Client: The target is an MmcQ-like protein from Gammaproteobacteria: MQRTALIDYLAQLPEADSSFPFGPEAEVFKVSGKMFALVAHYNGEWRITLKGTPVDNIFLCEQFTGIIPGYHMNKQHWITVSLEQDVNASMICDLAKQSYTLVVSKLPKGERTRLQMLE

The starting design is a 79-residue minibinder: SEEMEAVIDILENLIKNPLTFSMLRGLKNEEKIERLERIIKGSSEVIEEYKGKDPEIADELREFKRRLEELLKEARAAQ

A model of the two together, with the target as the first chain:
């Protein structure tokens, strides 16, 4: 998947906000102050780190070479997906949307309801 | 915090990349100073939060921070 296409997709999610903590090699995406995606260049390739359920994450890591558990993040709830291996663009976008939805689902009720109405 | 864990992942990537310091030295001086100050600040925040939780991460970041501070001192002296 092309990195710029992924960034455009993430930026279109309702009220997604991004920043570059230390420069262009890593971009953090948040909704209501909570991270739902990290787009970073690792070891010569682009990767996205996403939130998911522990059951889904175990299954995904087993099915795809290009999906591994999150490095320092809670390994049960975070996965890292290569943009350059066996996961296609449609699936990367679906996983990114699922991460966003999961993060929104845990926001305080007022924020959660408002954001869900925008979808 | 998940945000702090993401910061650690990014900092570990910078530490493990053998080109990190050559890339930083190659920046224009004003950008070099700005970038170094941001990385040092982020490193300091992780050190403070993790010193009682994971001393090994804190120690690694203290050494990285010392090297960054030396480069920052050189960059400021060159202005």
């Amino acid at each position: 998947m092309q990195r710029t296409a992924l960034i455009d997709y993430l930026a279109q999610l309702p009220e997604a906000d991004s920043s570059f903590p230390f420069g262009p090699e890593a971009e953090v995406f948040k909704v209501s102050g909570k991270m739902f995606a990290l787009v970073a260049h690792y070891n010569g390739e682009w990767r996205i780190t996403l939130k998911g359920t522990p059951v889904d994450n175990i299954f995904l890591c087993e099915q795809f070479t290009g999906i591994i558990p999150g490095y320092h993040m809670n390994k049960q709830h975070w996965i890292t997906v290569s943009l350059e291996q066996d996961v296609n663009a449609s699936m990367i976008c679906d996983l990114a949307k699922q991460s966003y939805t999961l993060v929104v689902s845990k926001l305080p009720k007022g924020e959660r309801t408002r954001l869900q109405m925008l979808e | 915090s998940e945000e702090m864990e993401a910061v650690i992942d990014i900092l570990e990537n910078l530490i493990k990349n053998p080109l990190t310091f050559s890339m930083l030295r190659g920046l224009k001086n004003e950008e070099k100073i700005e970038r170094l100050e941001r990385i040092i600040k982020g490193s300091s925040e992780v050190i403070e939060e993790y010193k009682g939780k994971d001393p090994e991460i804190a120690d690694e970041l203290r050494e990285f921070k010392r090297r960054l501070e030396e480069l920052l001192k050189e960059a400021r002296a060159a202005q």

What does the site look like?

Consultant: The target's strands supply nonpolar side chains such as V28, M35, L38 and W78, along with the positively charged K30 and K51. Its loops contribute F20 to E25 and Y71 to N74. The binder lays helix 1 across this surface, while helix 3 meets the loop around target F22. Every structure and outcome here is a computed prediction, with no laboratory measurement behind it. Each step is compared with the working design, meaning the best so far.

Client: The first step combines R35A and R38F in helix 3. R35 touches target F22 and G23 and hydrogen-bonds to the F22 backbone, while R38 bonds to the backbone of target F20 and P21. Is binding tighter or looser?

Consultant: Looser, by prediction, so the starting design stays. The variant cannot be placed reliably on the target. Neither new side chain can donate a hydrogen bond, which may explain the loss, but their effects cannot be separated.

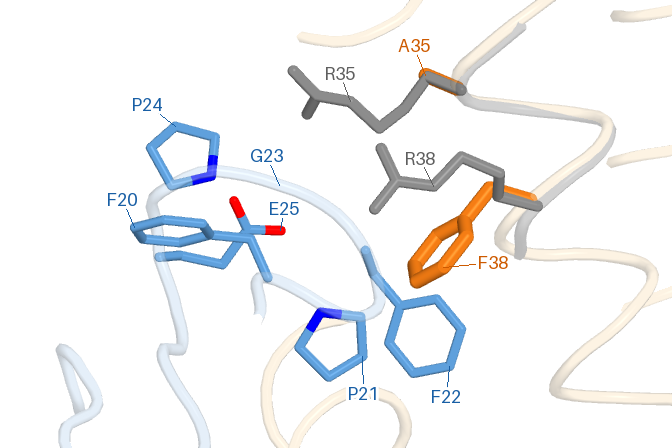
R35A and R38F laid onto the earlier design's pose, with old side chains gray, new ones orange and target residues F20 to E25 blue. The close-ups each come from a single predicted structure, whose polar contacts are dashed; a bond that most other predictions lack is treated as absent in the text.

Client: In helix 1, V7 rests against target F22. True or false: V7K changes binding very little.

Consultant: False; predicted binding improves, and K7 joins the working design. It still touches target F22, plausibly through lysine's long hydrocarbon stem, which lets the charge reach water. Some contacts disappear elsewhere, so the contacts alone do not explain the gain.

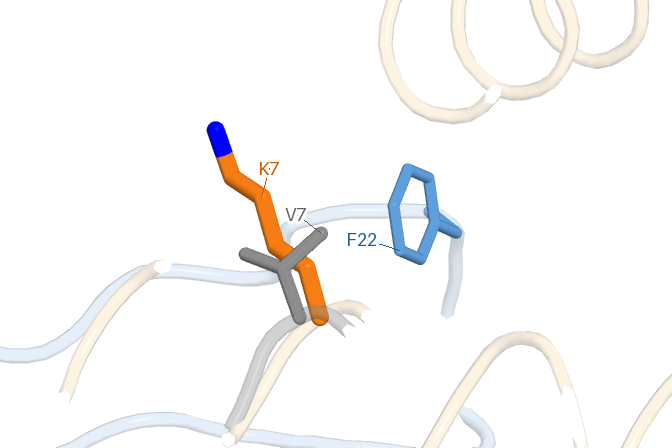
V7K beside target F22.

Client: Binder I8 and D9 both touch target H72, and D9 hydrogen-bonds to its backbone. Should the pair I8L and D9S be avoided?

Consultant: No, it boosts modelled binding, and both are carried forward. L8 stays against target H72, while S9 touches target Y71 and bonds to its backbone. A small, uncharged hydroxyl may suit this loop better than a carboxylate, though neither mutation can be credited alone.

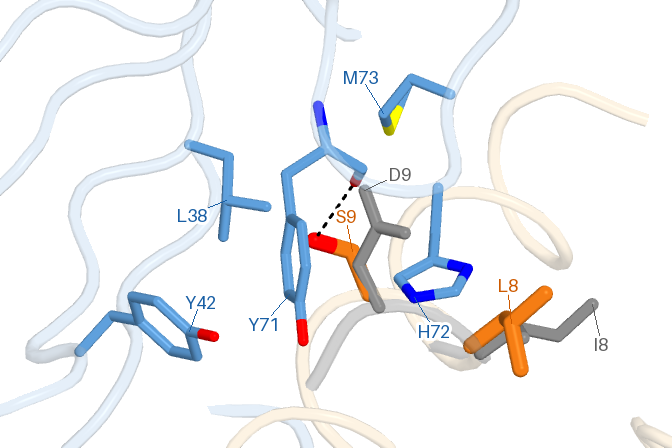
I8L and D9S near target Y71, H72 and M73.

Client: Could S9V, replacing the serine bonded to the target's Y71 backbone, raise affinity?

Consultant: No, it is predicted to reduce binding, so S9 stays. Valine makes nonpolar contact with target L38 and M73, but the backbone bond goes, and binder N13 loses touch with target Y71. The added packing probably fails to repay the loss of a well-placed hydroxyl.

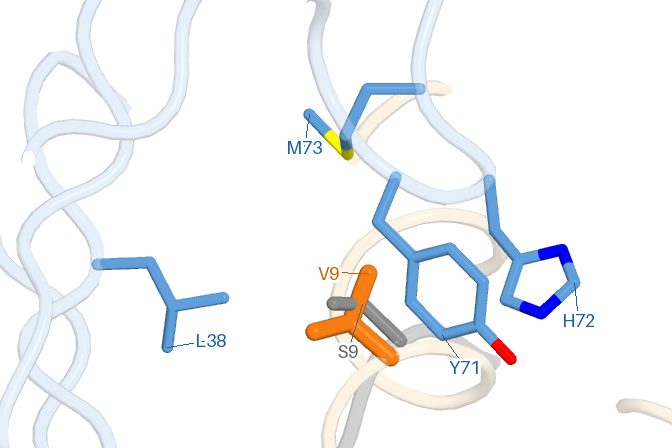
S9V among target L38, Y71, H72 and M73.

Client: Binder L14, further along helix 1, lies against target E25. Does the L14G variant bind more tightly or more loosely?

Consultant: More loosely in the prediction, and L14 is kept. Glycine makes no lasting contact with the target. Removing the side chain likely costs packing, and glycine's flexibility may also weaken the helix.

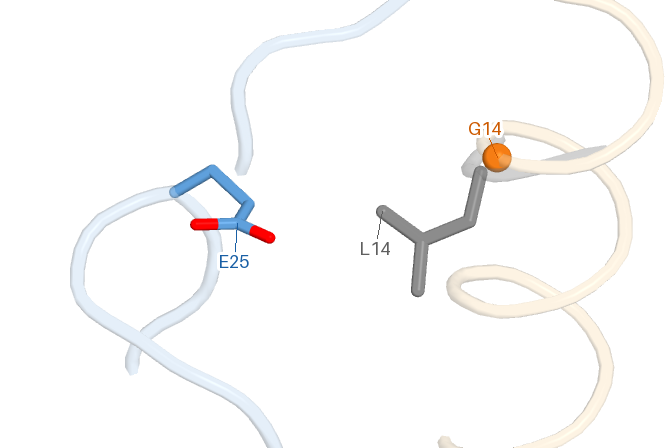
L14G beside target E25.

Client: True or false: L14F, replacing that same leucine against target E25, makes little difference.

Consultant: True, as computed, so the working design keeps leucine. Phenylalanine holds the contact with target E25 and also reaches F22, without clear benefit. A leucine-sized side chain seems to supply all the useful packing here.

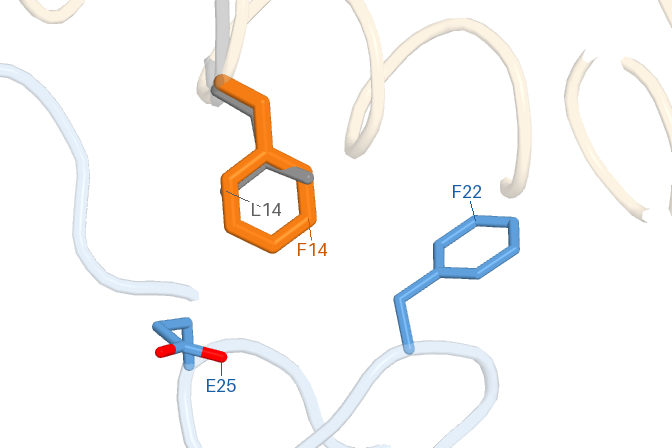
L14F with target F22 and E25.

Client: At the start of helix 1, E2 forms a salt bridge with target K51 and leans on target W78. Should E2R be avoided?

Consultant: Yes, predicted binding drops sharply, and E2 stays. No dependable bound arrangement emerges for the variant. The likely cause is charge reversal: arginine removes the attraction to target K51 and brings a like charge near it.

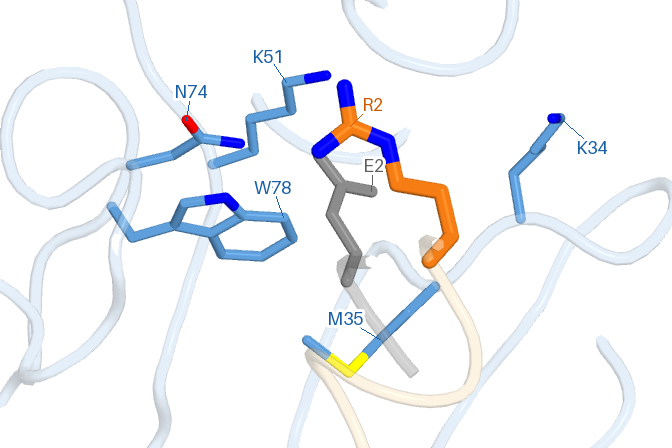
E2R near target M35, K51, N74 and W78.

Client: Binder L11, in helix 1, sits against target F22. Could L11M strengthen binding?

Consultant: No, binding is expected to weaken, so L11 remains. Methionine touches the same ring, and the contacts offer no clear explanation. Its more flexible, unbranched chain may simply fit less snugly.

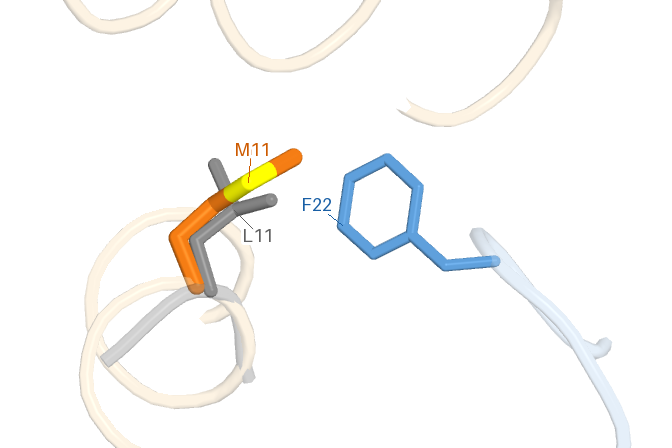
L11M beside target F22.

Client: This step pairs K7V with S9E. K7 touches target F22, and S9 bonds to the target's Y71 backbone. Tighter or looser?

Consultant: Far looser, by prediction, and neither is kept. V7 still meets target F22, while E9 touches target L38 and Y71 and bonds to the H72 backbone instead. Binder R35 also loses a salt bridge with target E25. Valine already ranks below lysine at position 7, and a carboxylate beside the target's nonpolar L38 may add a penalty, but the shares are unknown.

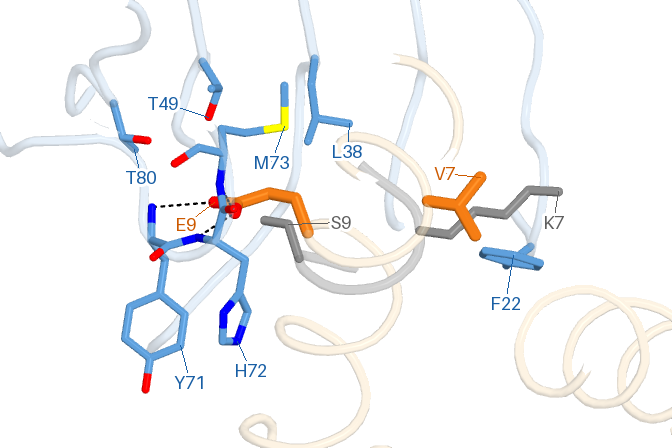
K7V and S9E near target F22, L38, Y71 and H72.

Client: Binder A6, in helix 1, touches target M35. True or false: A6W leaves binding much as it is.

Consultant: False; modelled binding improves, and W6 enters the working design. Its indole spans target P21, V28, K30, M35 and M73, reaching the strands and both loops. It probably covers a largely nonpolar patch that alanine is too small to fill.

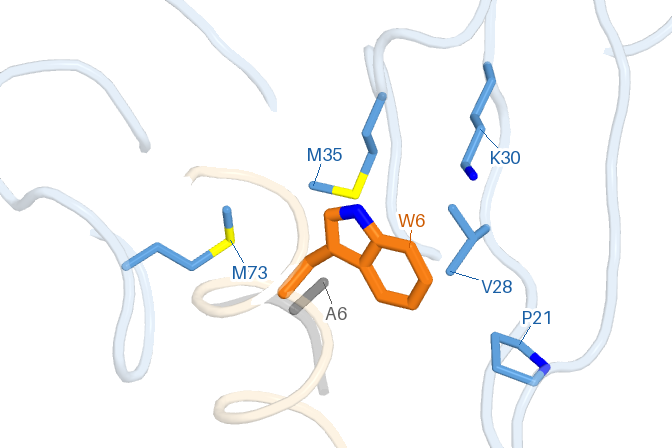
A6W among target P21, V28, K30, M35 and M73.

Client: In helix 1, E5 touches target M73 and bonds to the target's N74 backbone, while L14 rests on target E25. Should E5L with L14N be avoided?

Consultant: Yes, computed binding drops, so both are set aside. L5 only grazes target H72, M73 and N74, whereas N14 keeps contact with target E25 and adds a hydrogen bond to it. The lost backbone bond may matter, as may asparagine's poor fit to helices; this step cannot tell them apart.

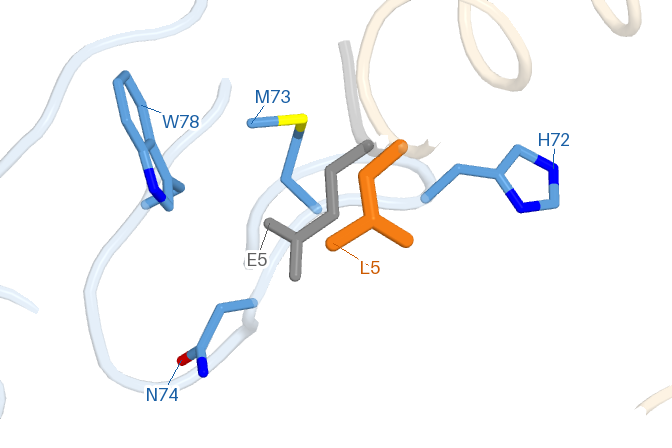
E5L near target H72, M73, N74 and W78.

Client: In helix 3, I39 contacts target F22. Could I39W boost affinity?

Consultant: No, predicted binding stays level, and I39 is retained. Tryptophan touches target F22 and adds a hydrogen bond to its backbone. That bond may do little more than replace one with water.

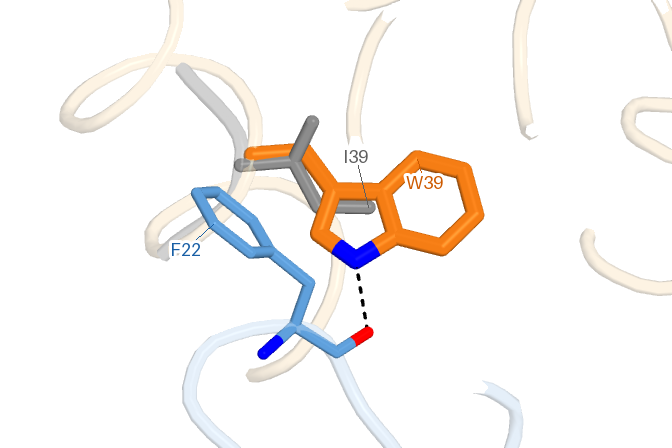
I39W beside target F22.

Client: Binder N13, in helix 1, bonds to the backbone of target H41 and touches target Y42. Does N13I tighten or loosen binding?

Consultant: It is predicted to tighten it, and I13 is carried forward. Isoleucine gives up the hydrogen bond and lies against target Y42 and Y71. A nonpolar side chain likely suits these aromatic rings, and it costs less to remove from water than an amide.

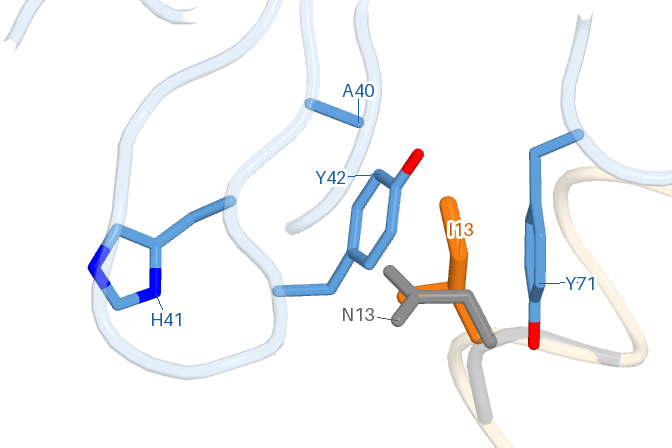
N13I with target A40, H41, Y42 and Y71.

Client: True or false: L11R, replacing the leucine against target F22, has little effect.

Consultant: False; predicted binding deteriorates greatly, so L11 stays. The variant's placement is too uncertain to describe its contacts. Position 11 probably needs close nonpolar packing and cannot accommodate a bulky charged group, even though binder K7 is favored beside the same ring.

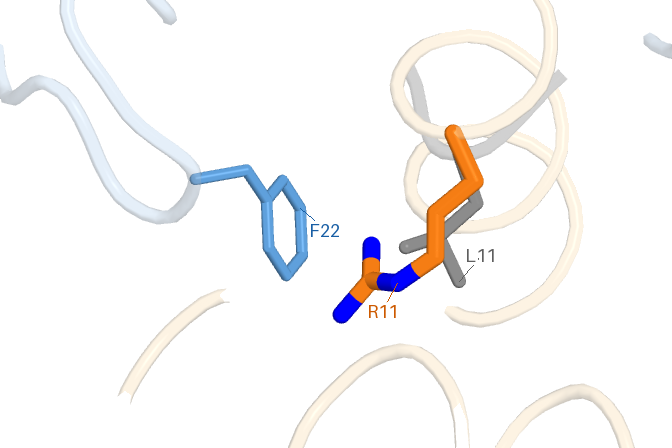
L11R beside target F22.

Client: Binder E12, in helix 1, lies against target Y71 and H72. Should E12S be avoided?

Consultant: Not necessarily; it is neutral in the prediction, and the working design keeps E12. Serine touches both residues and hydrogen-bonds to target H72. This suggests that neither glutamate's length nor its charge is essential here.

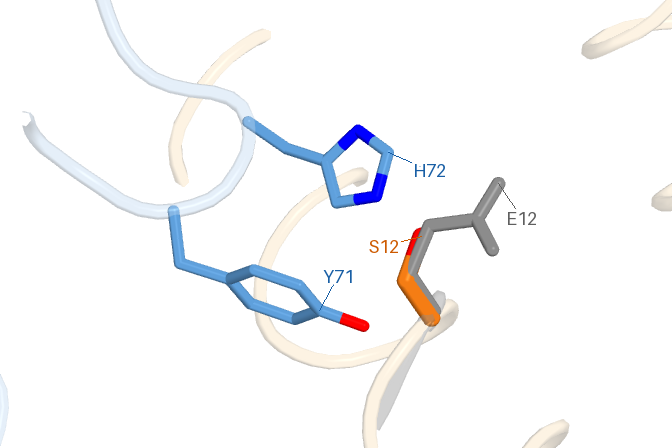
E12S with target Y71 and H72.

Client: In helix 3, R35 now touches target G23. Could R35G improve binding?

Consultant: No, it is expected to reduce binding, so R35 remains. Glycine has no consistent contact with the target. Lost packing against the loop and a less stable helix are both plausible causes.

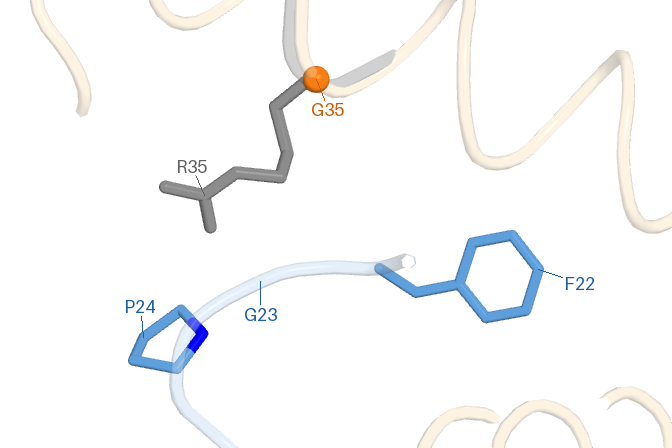
R35G near target F22, G23 and P24.

Client: Binder W6 covers target P21, V28, K30, M35 and M73. Does the W6F variant hold more tightly or more loosely?

Consultant: More loosely, as modelled, and W6 stays. On the target, phenylalanine keeps M35 and M73 and picks up L38 and W78, but leaves P21, V28 and K30. With alanine also ranking below tryptophan, the indole's broad reach seems to be what counts.

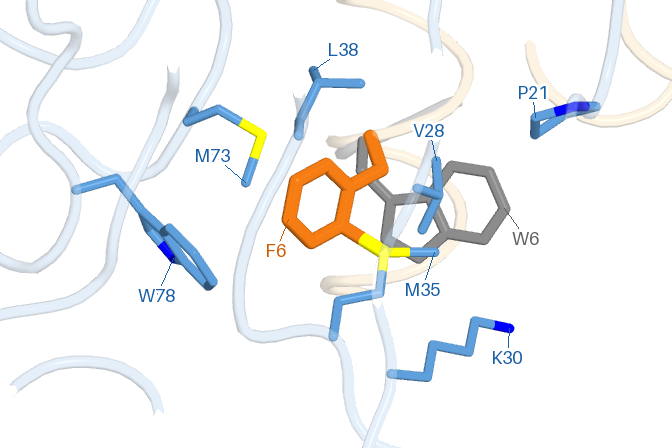
W6F among target P21, V28, K30, M35, L38, M73 and W78.

Client: True or false: L11I, at the leucine touching target F22, changes binding very little.

Consultant: True, by prediction, and L11 is kept. Isoleucine preserves the contact with target F22. Since methionine and arginine both fare worse, the position appears to prefer a branched, nonpolar side chain.

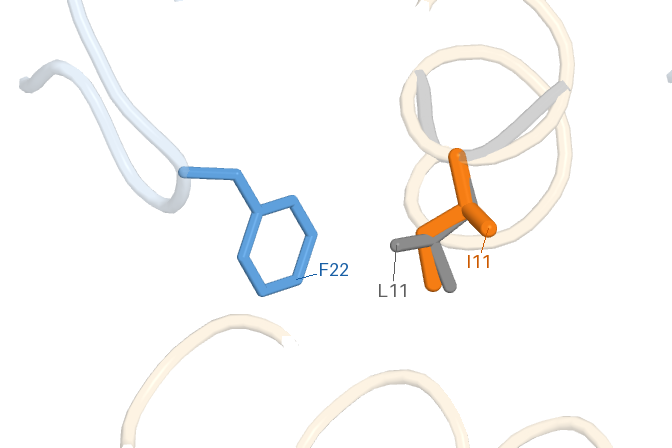
L11I beside target F22.

Client: Which design ranks best overall?

Consultant: The one carrying A6W, V7K, I8L, D9S and N13I: SEEMEWKLSILEILIKNPLTFSMLRGLKNEEKIERLERIIKGSSEVIEEYKGKDPEIADELREFKRRLEELLKEARAAQ

It is predicted to bind far better than the start, and its interface is modelled with confidence.

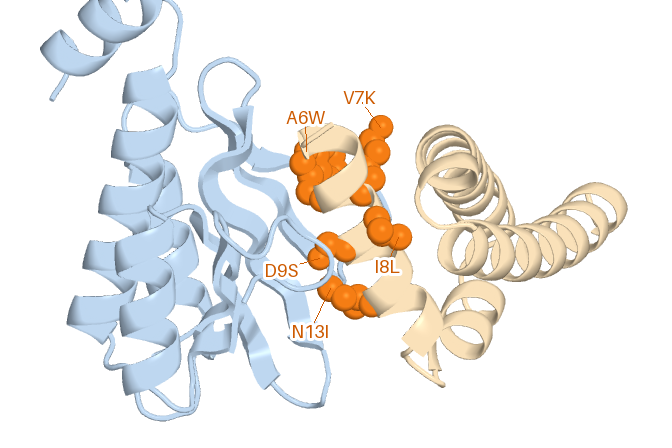
The whole final complex, with the target pale blue, the binder pale orange and side chains that differ from the start as orange spheres.

Client: What does this target want from a binder?

Consultant: The predictions favor an interface carried mainly by helix 1. That means an acidic residue at binder position 2 facing target K51, tryptophan at 6 over the patch around target M35, and a nonpolar side chain such as isoleucine at 13 against target Y42 and Y71. Beside target F22, they favor lysine at binder position 7 and leucine or isoleucine at 11.

They also favor a small hydrogen-bonding serine at binder position 9, leucine or phenylalanine at 14, and keeping R35 in helix 3. Support for binder E5, L8 and R38 comes only from paired mutations, and I10 touches the target but is never varied. Binder positions 12 and 39 tolerate the alternatives tried.

The largest predicted losses come with arginine at binder position 2 or 11, and with K7V and S9E together. The predictions also advise against a smaller side chain at 6, valine at 9, methionine at 11 and glycine at 14 or 35.